Editing a minibinder against an RWD domain-containing protein

The target is an RWD domain-containing protein from Hymenolepis diminuta.

Target sequence: MSLLEFEMVGIKSAIESEDQMQYEYVDDTSSQFVIQRVFARPVTYIFHIPSNYPREIPTFQYIGEEARLVNSVNAFPDTDRTLTRLFLRVIFLDYLRYNIPFPDCFMAIDPIFYLYLQNQYESSTE

Starting binder sequence: SSMTLAEAIEYLKDRIREARAMGLEELDDETIERLVARYGGNEALYALLREAGADDPEALLRRIFREVRAEGQ

Computed backbone of the complex, before any changes:
Amino acid sequence: MSLLEFEMVGIKSAIESEDQMQYEYVDDTSSQFVIQRVFARPVTYIFHIPSNYPREIPTFQYIGEEARLVNSVNAFPDTDRTLTRLFLRVIFLDYLRYNIPFPDCFMAIDPIFYLYLQNQYESSTE
Amino acid sequence: SSMTLAEAIEYLKDRIREARAMGLEELDDETIERLVARYGGNEALYALLREAGADDPEALLRRIFREVRAEGQ
Repeated sequence: MSLLEFEMVGIKSAIESEDQMQYEYVDDTSSQFVIQRVFARPVTYIFHIPSNYPREIPTFQYIGEEARLVNSVNAFPDTDRTLTRLFLRVIFLDYLRYNIPFPDCFMAIDPIFYLYLQNQYESSTE
Repeated sequence: SSMTLAEAIEYLKDRIREARAMGLEELDDETIERLVARYGGNEALYALLREAGADDPEALLRRIFREVRAEGQ
């Protein structure tokens, strides 16, 4: 099992056990990981996985309610170097935006990075 | 075709090194125990470590944390 395959198993398992944001898989290839958040205002998240991952880092885009593609280059290359960490930051902000506690299933994927995310964003709730 | 134990250890060490570069708190023994406990919910990681040859994934995680802490001395 490659590193990417291992990360995908962990991410998929956590998505399947989560039931608040209702994330759904849209596309799952070696070059793209795509999910939809069904809850509230729907968003499509597109993670681009470079062919030489993990040597190069993944990037992120999303399509919001207005059907407008918003390009978001990974602004944190020192911290969001894995698909898992980029994914966790993106969904952490979803939970924060809607004031829903971040679930244990995502926390357990990378508990150290979860502590980082709390430290970065905890004062932005309410 | 499978990730070796050495590769799994290096993967985990890199995650910890990255977190330390981000300025997280010191990895004292109490913090290490809290983090190991939280990793307990990550069955995919434990399955990987056992498949790679680790008899005691929790003990291995503690060792990995301590080794990275020592690198920052």

The structures described here, and the verdicts on how well each design binds, all came from a structure prediction model; none was measured.

1. The first edit put phenylalanine in place of Arg38. In the starting design, which was the first working design, Arg38 sat on the binder's second helix and packed against the target's Pro111. In simulations of the complex with the target, the variant was predicted to bind less favorably than the working design, so Arg38 stayed. The model did not settle on a pose for Phe38, so its contacts are unknown. One possible reason is size: a bulky aromatic ring may not have suited this spot beside a proline.

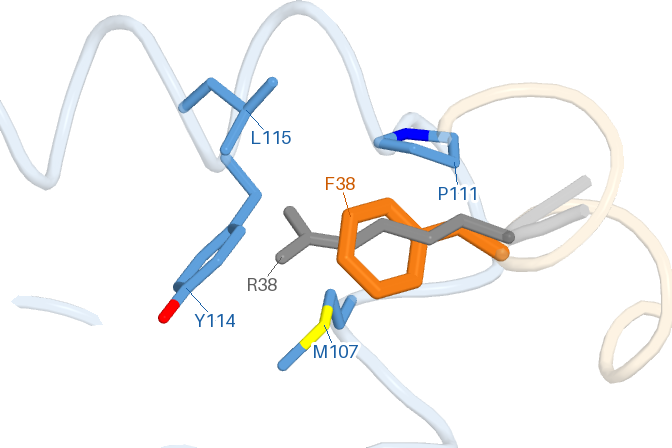
Phenylalanine (orange) in place of the binder's Arg38 (gray), with the target's Met107, Pro111, Tyr114 and Leu115 in blue. The close-ups each come from a single predicted structure, whose polar contacts are dashed; the text goes by what most predictions agree on, which may be fewer bonds.

2. The next design carried two edits on the first helix: leucine in place of Tyr11 and lysine in place of Ala19. Tyr11 had packed on the target's Leu3, and Ala19 on its Ile112. The double variant's engagement with the target was predicted to fade by a large margin, and both edits were dropped. No reliable pose emerged. Lysine brings a charge to a place where a small residue had met a greasy one, which may have hurt, but the two edits cannot be separated.

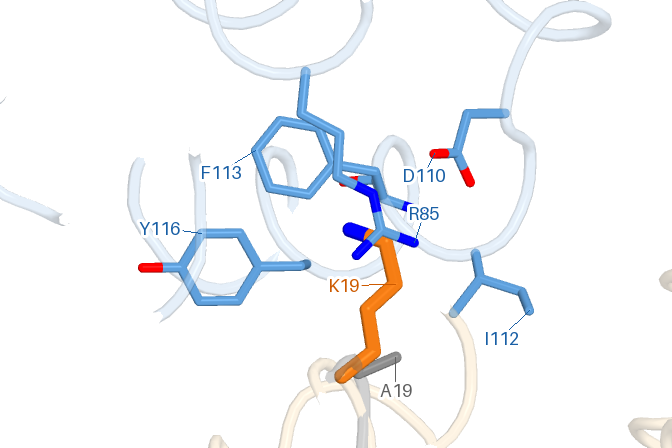
Lysine in place of the binder's Ala19, laid onto the earlier design's pose, near the target's Arg85, Asp110, Ile112, Phe113 and Tyr116.

3. Here the edit was arginine in place of Glu18. Glu18, on the first helix, had formed a salt bridge with the target's Arg85. Given this edit, the binder was predicted to bind the target much worse, and Glu18 was kept. The new side chain had no dependable pose, but charge offers a likely reason: the swap put a positive group where a negative one had paired with a positive residue of the target.

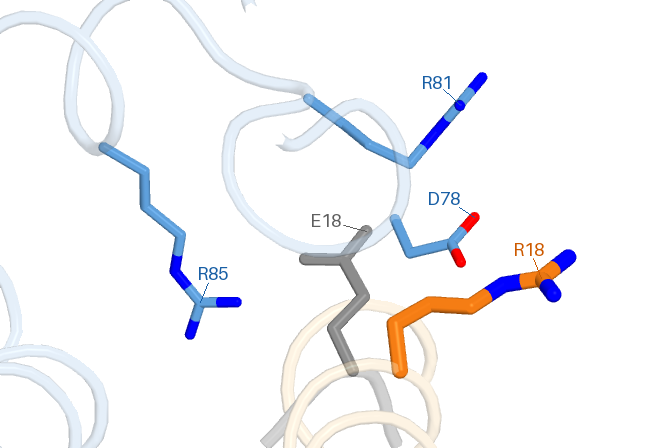
Arginine in place of the binder's Glu18, laid onto the earlier design's pose, with the target's Asp78, Arg81 and Arg85.

4. This design combined histidine in place of Arg15 with tryptophan in place of Tyr39. Arg15, on the first helix, had packed on the target's Thr82 and Arg85 and made a hydrogen bond to Arg85 through its own backbone, despite the like charges of the two arginines. Tyr39, on the second helix, had packed on the target's Pro111. With both edits, the predicted affinity of the binder for the target fell sharply, and the working design was unchanged. The model gave no trustworthy placement for either new residue, so the contacts do not say which edit did the harm.

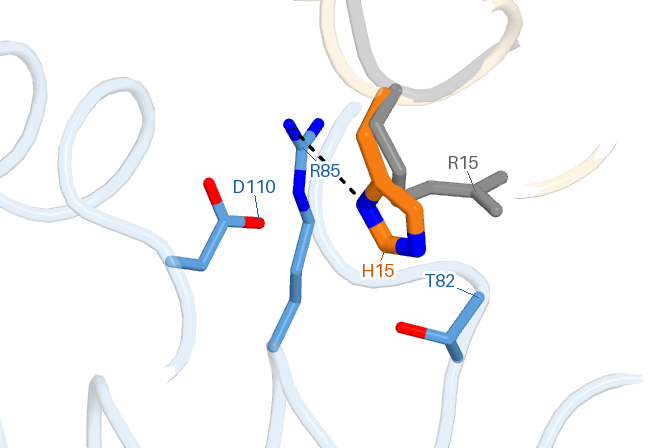
Histidine in place of the binder's Arg15, near the target's Thr82, Arg85 and Asp110.

5. Arg15 was edited again, this time to glycine, together with valine in place of Phe65. Phe65, on the fourth helix, had packed on the target's Ile112. Carrying both edits, the binder was probably weaker than the working design, which therefore stood. The pose was again uncertain. Both edits removed side-chain bulk, so lost packing is a plausible reason, though the share of each is unknown.

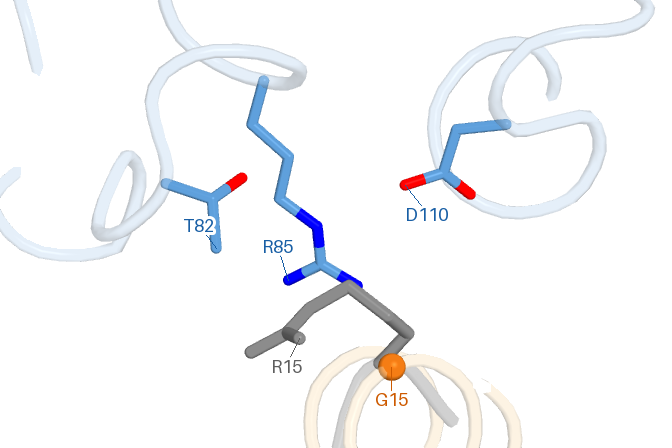
Glycine in place of the binder's Arg15, near the target's Thr82, Arg85 and Asp110.

6. A single edit followed at the same position: tyrosine in place of Arg15, whose contacts with the target's Thr82 and Arg85 were as before. Once it was introduced, the binder became a much weaker one by prediction, and Arg15 was retained. With no other edit present, the drop can be assigned to this position. The new ring's pose was unresolved. Tyrosine is rigid and uncharged where arginine is flexible and charged, and that difference may matter here.

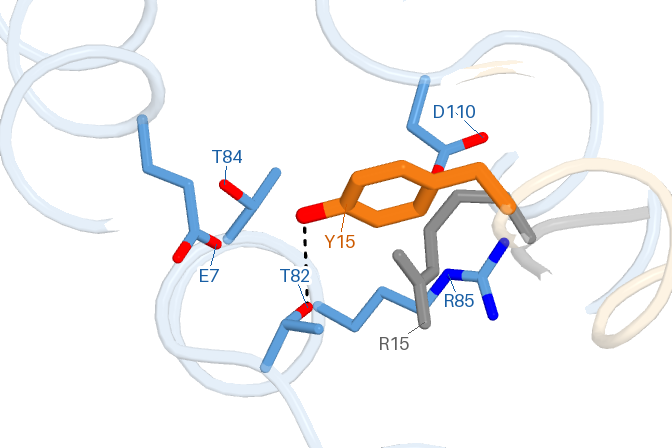
Tyrosine in place of the binder's Arg15, with the target's Glu7, Thr82, Thr84, Arg85 and Asp110.

7. Two loop residues changed together: phenylalanine in place of Met3 and aspartate in place of Asn42. Met3 had paired backbone to backbone with the target's Met1 and packed on its Leu3. Asn42 had used its side chain to hydrogen-bond to the backbone of the target's Ala108 and Ile109. In simulations of the complex, this variant was predicted to bind far less favorably than the working design, and neither edit was carried forward. No firm pose was available. Swapping a neutral amide for a negative charge may have disturbed Asn42's hydrogen bonds, but the effect of Phe3 is mixed in.

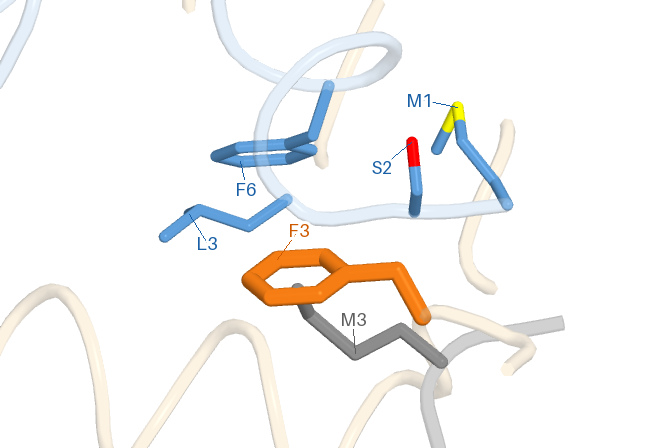
Phenylalanine in place of the binder's Met3, near the target's Met1, Ser2, Leu3 and Phe6.

8. Position 38 came up again, now with alanine in place of Arg38, the residue that had packed on the target's Pro111. This variant's engagement with the target was predicted to intensify, and it became the working design. Ala38 still packed on Pro111. Since phenylalanine had fared worse here and arginine was now surpassed, a small, nonpolar side chain seems to suit this spot best.

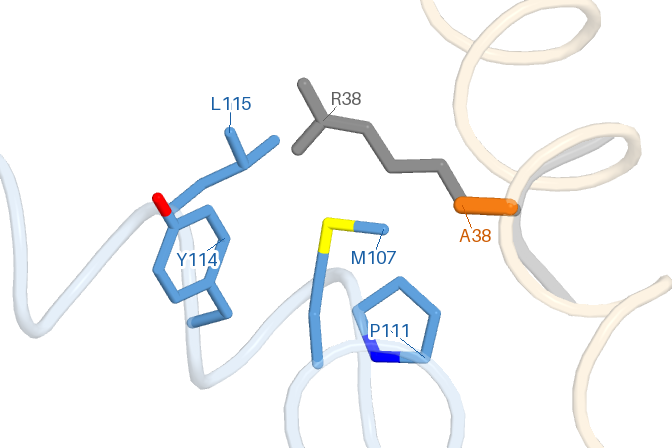
Alanine in place of the binder's Arg38, with the target's Met107, Pro111, Tyr114 and Leu115.

9. On the third helix, phenylalanine was tried in place of Leu45, which had packed on the target's Phe6. Given this edit, the binder was expected to bind the target much worse, and Leu45 stayed. Phe45 still packed on Phe6, Leu48 gained a contact with the target's Met1, and Phe65 packed on Ile112. However, Asn42 lost its hydrogen bonds to the backbone of Ala108 and Ile109. The larger ring may have shifted the binder enough to cost those bonds.

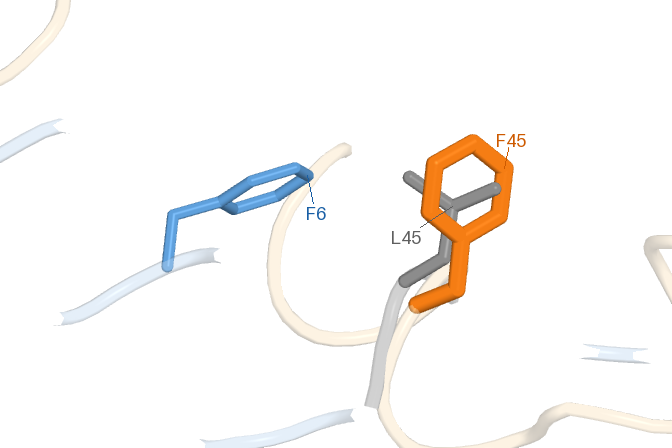
Phenylalanine in place of the binder's Leu45, beside the target's Phe6.

10. This design paired phenylalanine in place of Met22, near the end of the first helix, with glutamine in place of Leu24, in the loop after it. Met22 had packed on the target's Thr79, Phe113 and Tyr116; Leu24 on its Ile112, Leu115 and Tyr116. With both edits, the predicted affinity of the binder for the target rose, and the pair joined the working design. Phe22 kept all three of the old contacts, while Gln24 only grazed its former partners. An aromatic residue among Phe113 and Tyr116 is a reasonable source of gain, but this design cannot separate the two edits.

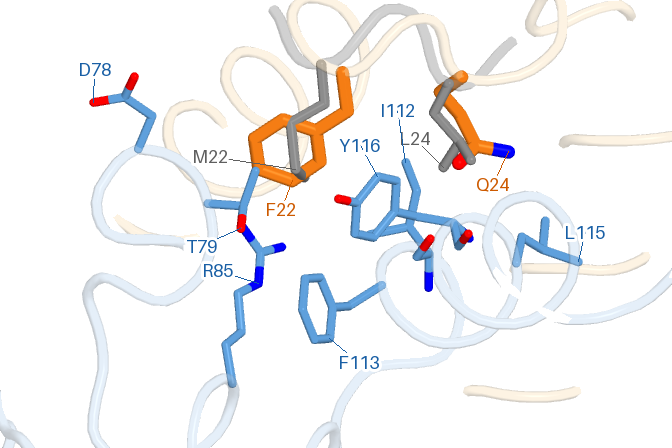
Phenylalanine in place of the binder's Met22 and glutamine in place of Leu24, with the target's Asp78, Thr79, Arg85, Ile112, Phe113, Leu115 and Tyr116.

11. Two neighbors on the first helix were edited: tryptophan in place of Arg15 and tyrosine in place of Ile16. Arg15 still contacted the target's Thr82 and Arg85, and Ile16 packed on its Ile112. Carrying both edits, the binder was probably much weaker than the working design, which did not change. The model left the new side chains without a clear pose. Two large rings side by side may have been too bulky, though either one could be responsible.

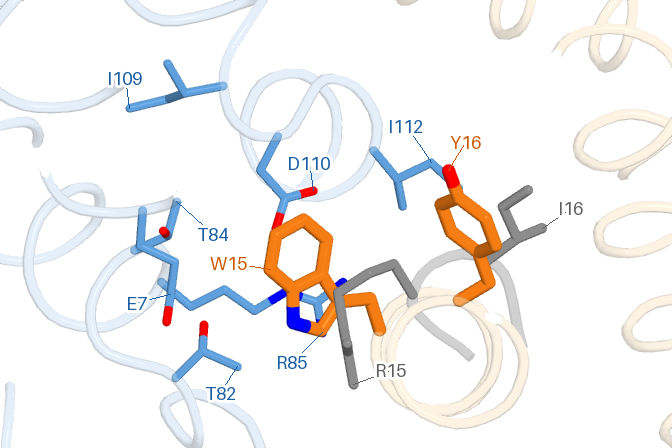
Tryptophan in place of the binder's Arg15 and tyrosine in place of Ile16, with the target's Glu7, Thr82, Thr84, Arg85, Ile109, Asp110 and Ile112.

12. Next came aspartate in place of Glu18 and valine in place of Thr31. Glu18 held the salt bridge with the target's Arg85; Thr31, on the second helix, had no steady contact with the target. Once both were introduced, the binder became a tighter one in the predictions, and this version became the working design. Asp18 kept the salt bridge and Val31 still touched nothing steadily. Phe22 now also packed on Ile112, Ala38 on Met107 and Ala44 on Val9, while Leu35 lost Pro111 and Asn42 lost its bond to Ile109. A slight resettling of the binder may explain the gain, but neither edit can be credited alone.

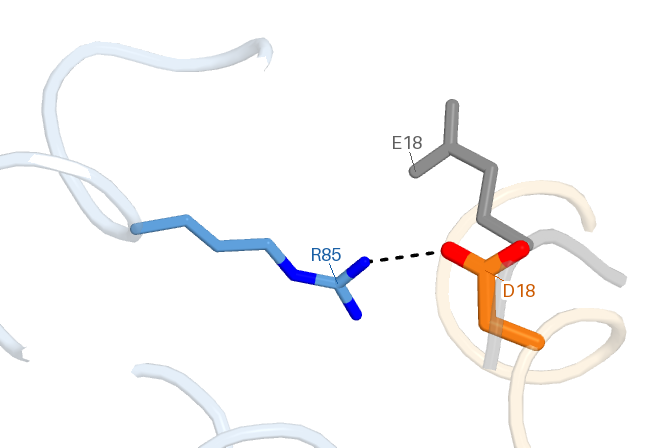
Aspartate in place of the binder's Glu18, facing the target's Arg85.

13. Position 24 was then reversed, with leucine in place of Gln24, alongside glycine in place of Glu25. In the working design Gln24 used its side chain to hydrogen-bond to the backbone of the target's Ile112; Glu25 had no steady contact. In simulations of the complex, the variant was predicted to bind less favorably than the working design, and Gln24 and Glu25 remained. Leu24 packed on Ile112 and Leu115, Phe22 reached Arg85 and Leu35 regained Pro111, but Ala38 lost Met107. The lost hydrogen bond may have outweighed the added packing, though glycine, which loosens a loop, could also have contributed.

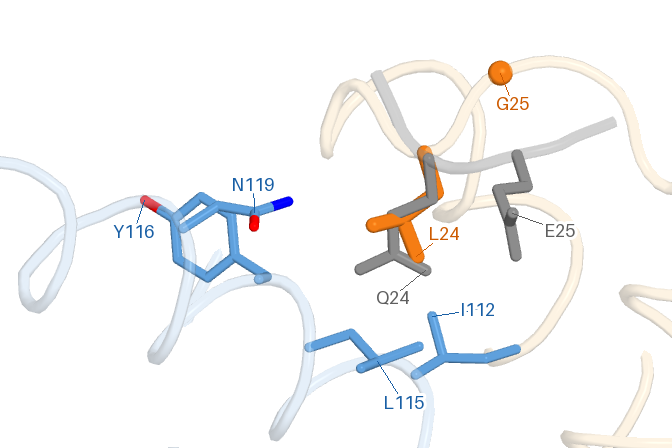
Leucine in place of the binder's Gln24 and glycine in place of Glu25, near the target's Ile112, Leu115, Tyr116 and Asn119.

14. Aspartate in place of Arg15 was joined by tryptophan in place of Tyr39. Arg15 was by now held to the target's Arg85 by its backbone hydrogen bond, with the like charges still close; Tyr39 packed on Pro111. The variant's engagement with the target was predicted to fade markedly, and both edits were set aside. On paper the contacts looked good: Asp15 kept the backbone bond and gained a salt bridge with Arg85, and Trp39 packed on Pro111 and bonded to the backbone of Ala108. Asp15 also sat close to the target's Asp110, a like charge that may have cost something, but the contacts do not fully explain so large a drop.

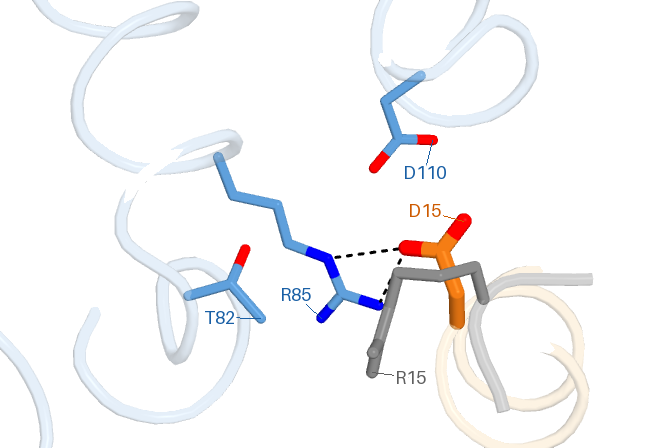
Aspartate in place of the binder's Arg15, with the target's Thr82, Arg85 and Asp110.

15. Leucine in place of Gln24 returned, this time with arginine in place of Gly41, which lies at the end of the second helix and made only slight contact with the target's Ala108. Given both edits, the binder was expected to bind the target worse, and the working design held. Leu24 again traded the bond to Ile112's backbone for packing on Ile112 and Leu115. Arg41 made only faint contact with Met107 and Ala108, and Met3 lost Phe6. Losing the polar contact at position 24 is again a plausible reason.

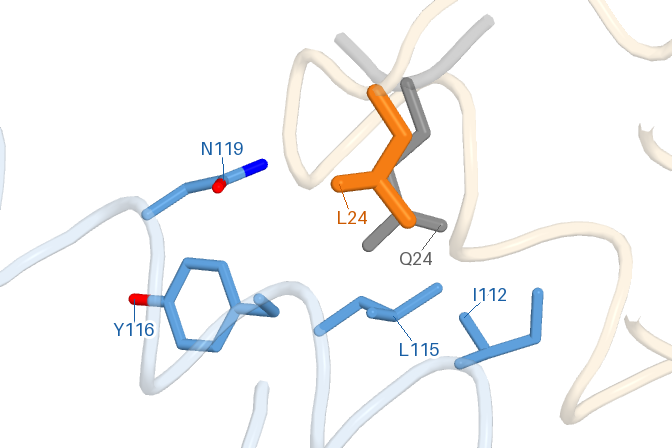
Leucine in place of the binder's Gln24, near the target's Ile112, Leu115, Tyr116 and Asn119.

16. Arginine in place of Gly41 was also combined with alanine in place of Ile16, which by now had only a light contact with the target's Ile112. With both edits, the predicted affinity of the binder for the target fell sharply, and neither was kept. Ala16 touched Ile112 just as lightly, and Arg41 packed on Asp104. Meanwhile Arg15 lost its backbone bond to Arg85 and Ala44 lost Val9. Those losses may account for the drop, but which edit caused them is unclear.

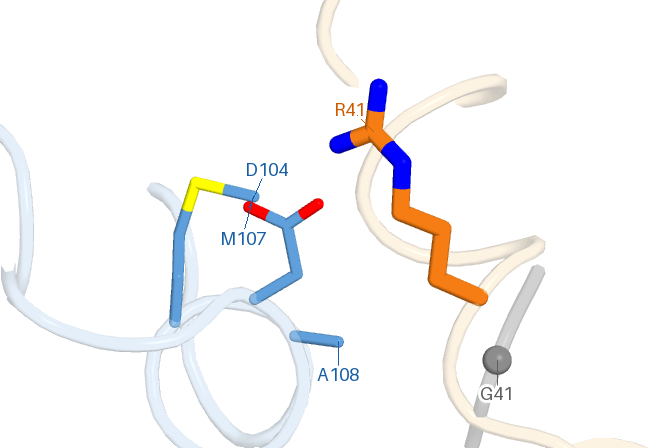
Arginine in place of the binder's Gly41, with the target's Asp104, Met107 and Ala108.

The best design overall was the one from the twelfth trial. It differs from the start by alanine at 38, phenylalanine at 22, glutamine at 24, aspartate at 18 and valine at 31, and was predicted to bind far better than the starting design.

Final binder sequence: SSMTLAEAIEYLKDRIRDARAFGQEELDDEVIERLVAAYGGNEALYALLREAGADDPEALLRRIFREVRAEGQ

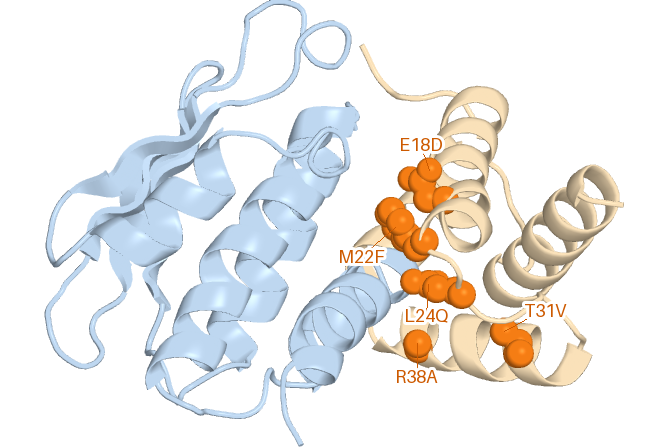
The whole final complex, with the target in pale blue, the binder in pale orange and the side chains that differ from the start as orange spheres.

What this target wants from a binder

The predictions favor an acid at position 18, facing the target's Arg85: arginine there was far worse, while aspartate and glutamate both formed the salt bridge. At 38, beside Pro111, they favor small alanine over arginine or phenylalanine. At 22, phenylalanine suits the patch of Thr79, Ile112, Phe113 and Tyr116, though it was introduced only together with glutamine at 24. That glutamine has further support, since both designs that returned to leucine were predicted to be worse, each with a second edit present.

Arg15 is best left alone. All five replacements lost in the predictions, although only tyrosine was tested by itself, and even a new salt bridge at this position did not help. Leu45 should stay leucine against Phe6, since phenylalanine alone was predicted to be far worse. Tyr39, Asn42, Met3, Tyr11, Ala19 and Ile16 also look worth keeping, with less certainty because their edits always came in pairs.

The broader advice the predictions favor is to avoid a positive charge at position 18, to avoid bulk at position 38, and not to judge an edit by its own new contacts alone, because losses elsewhere in the interface can accompany a weaker prediction.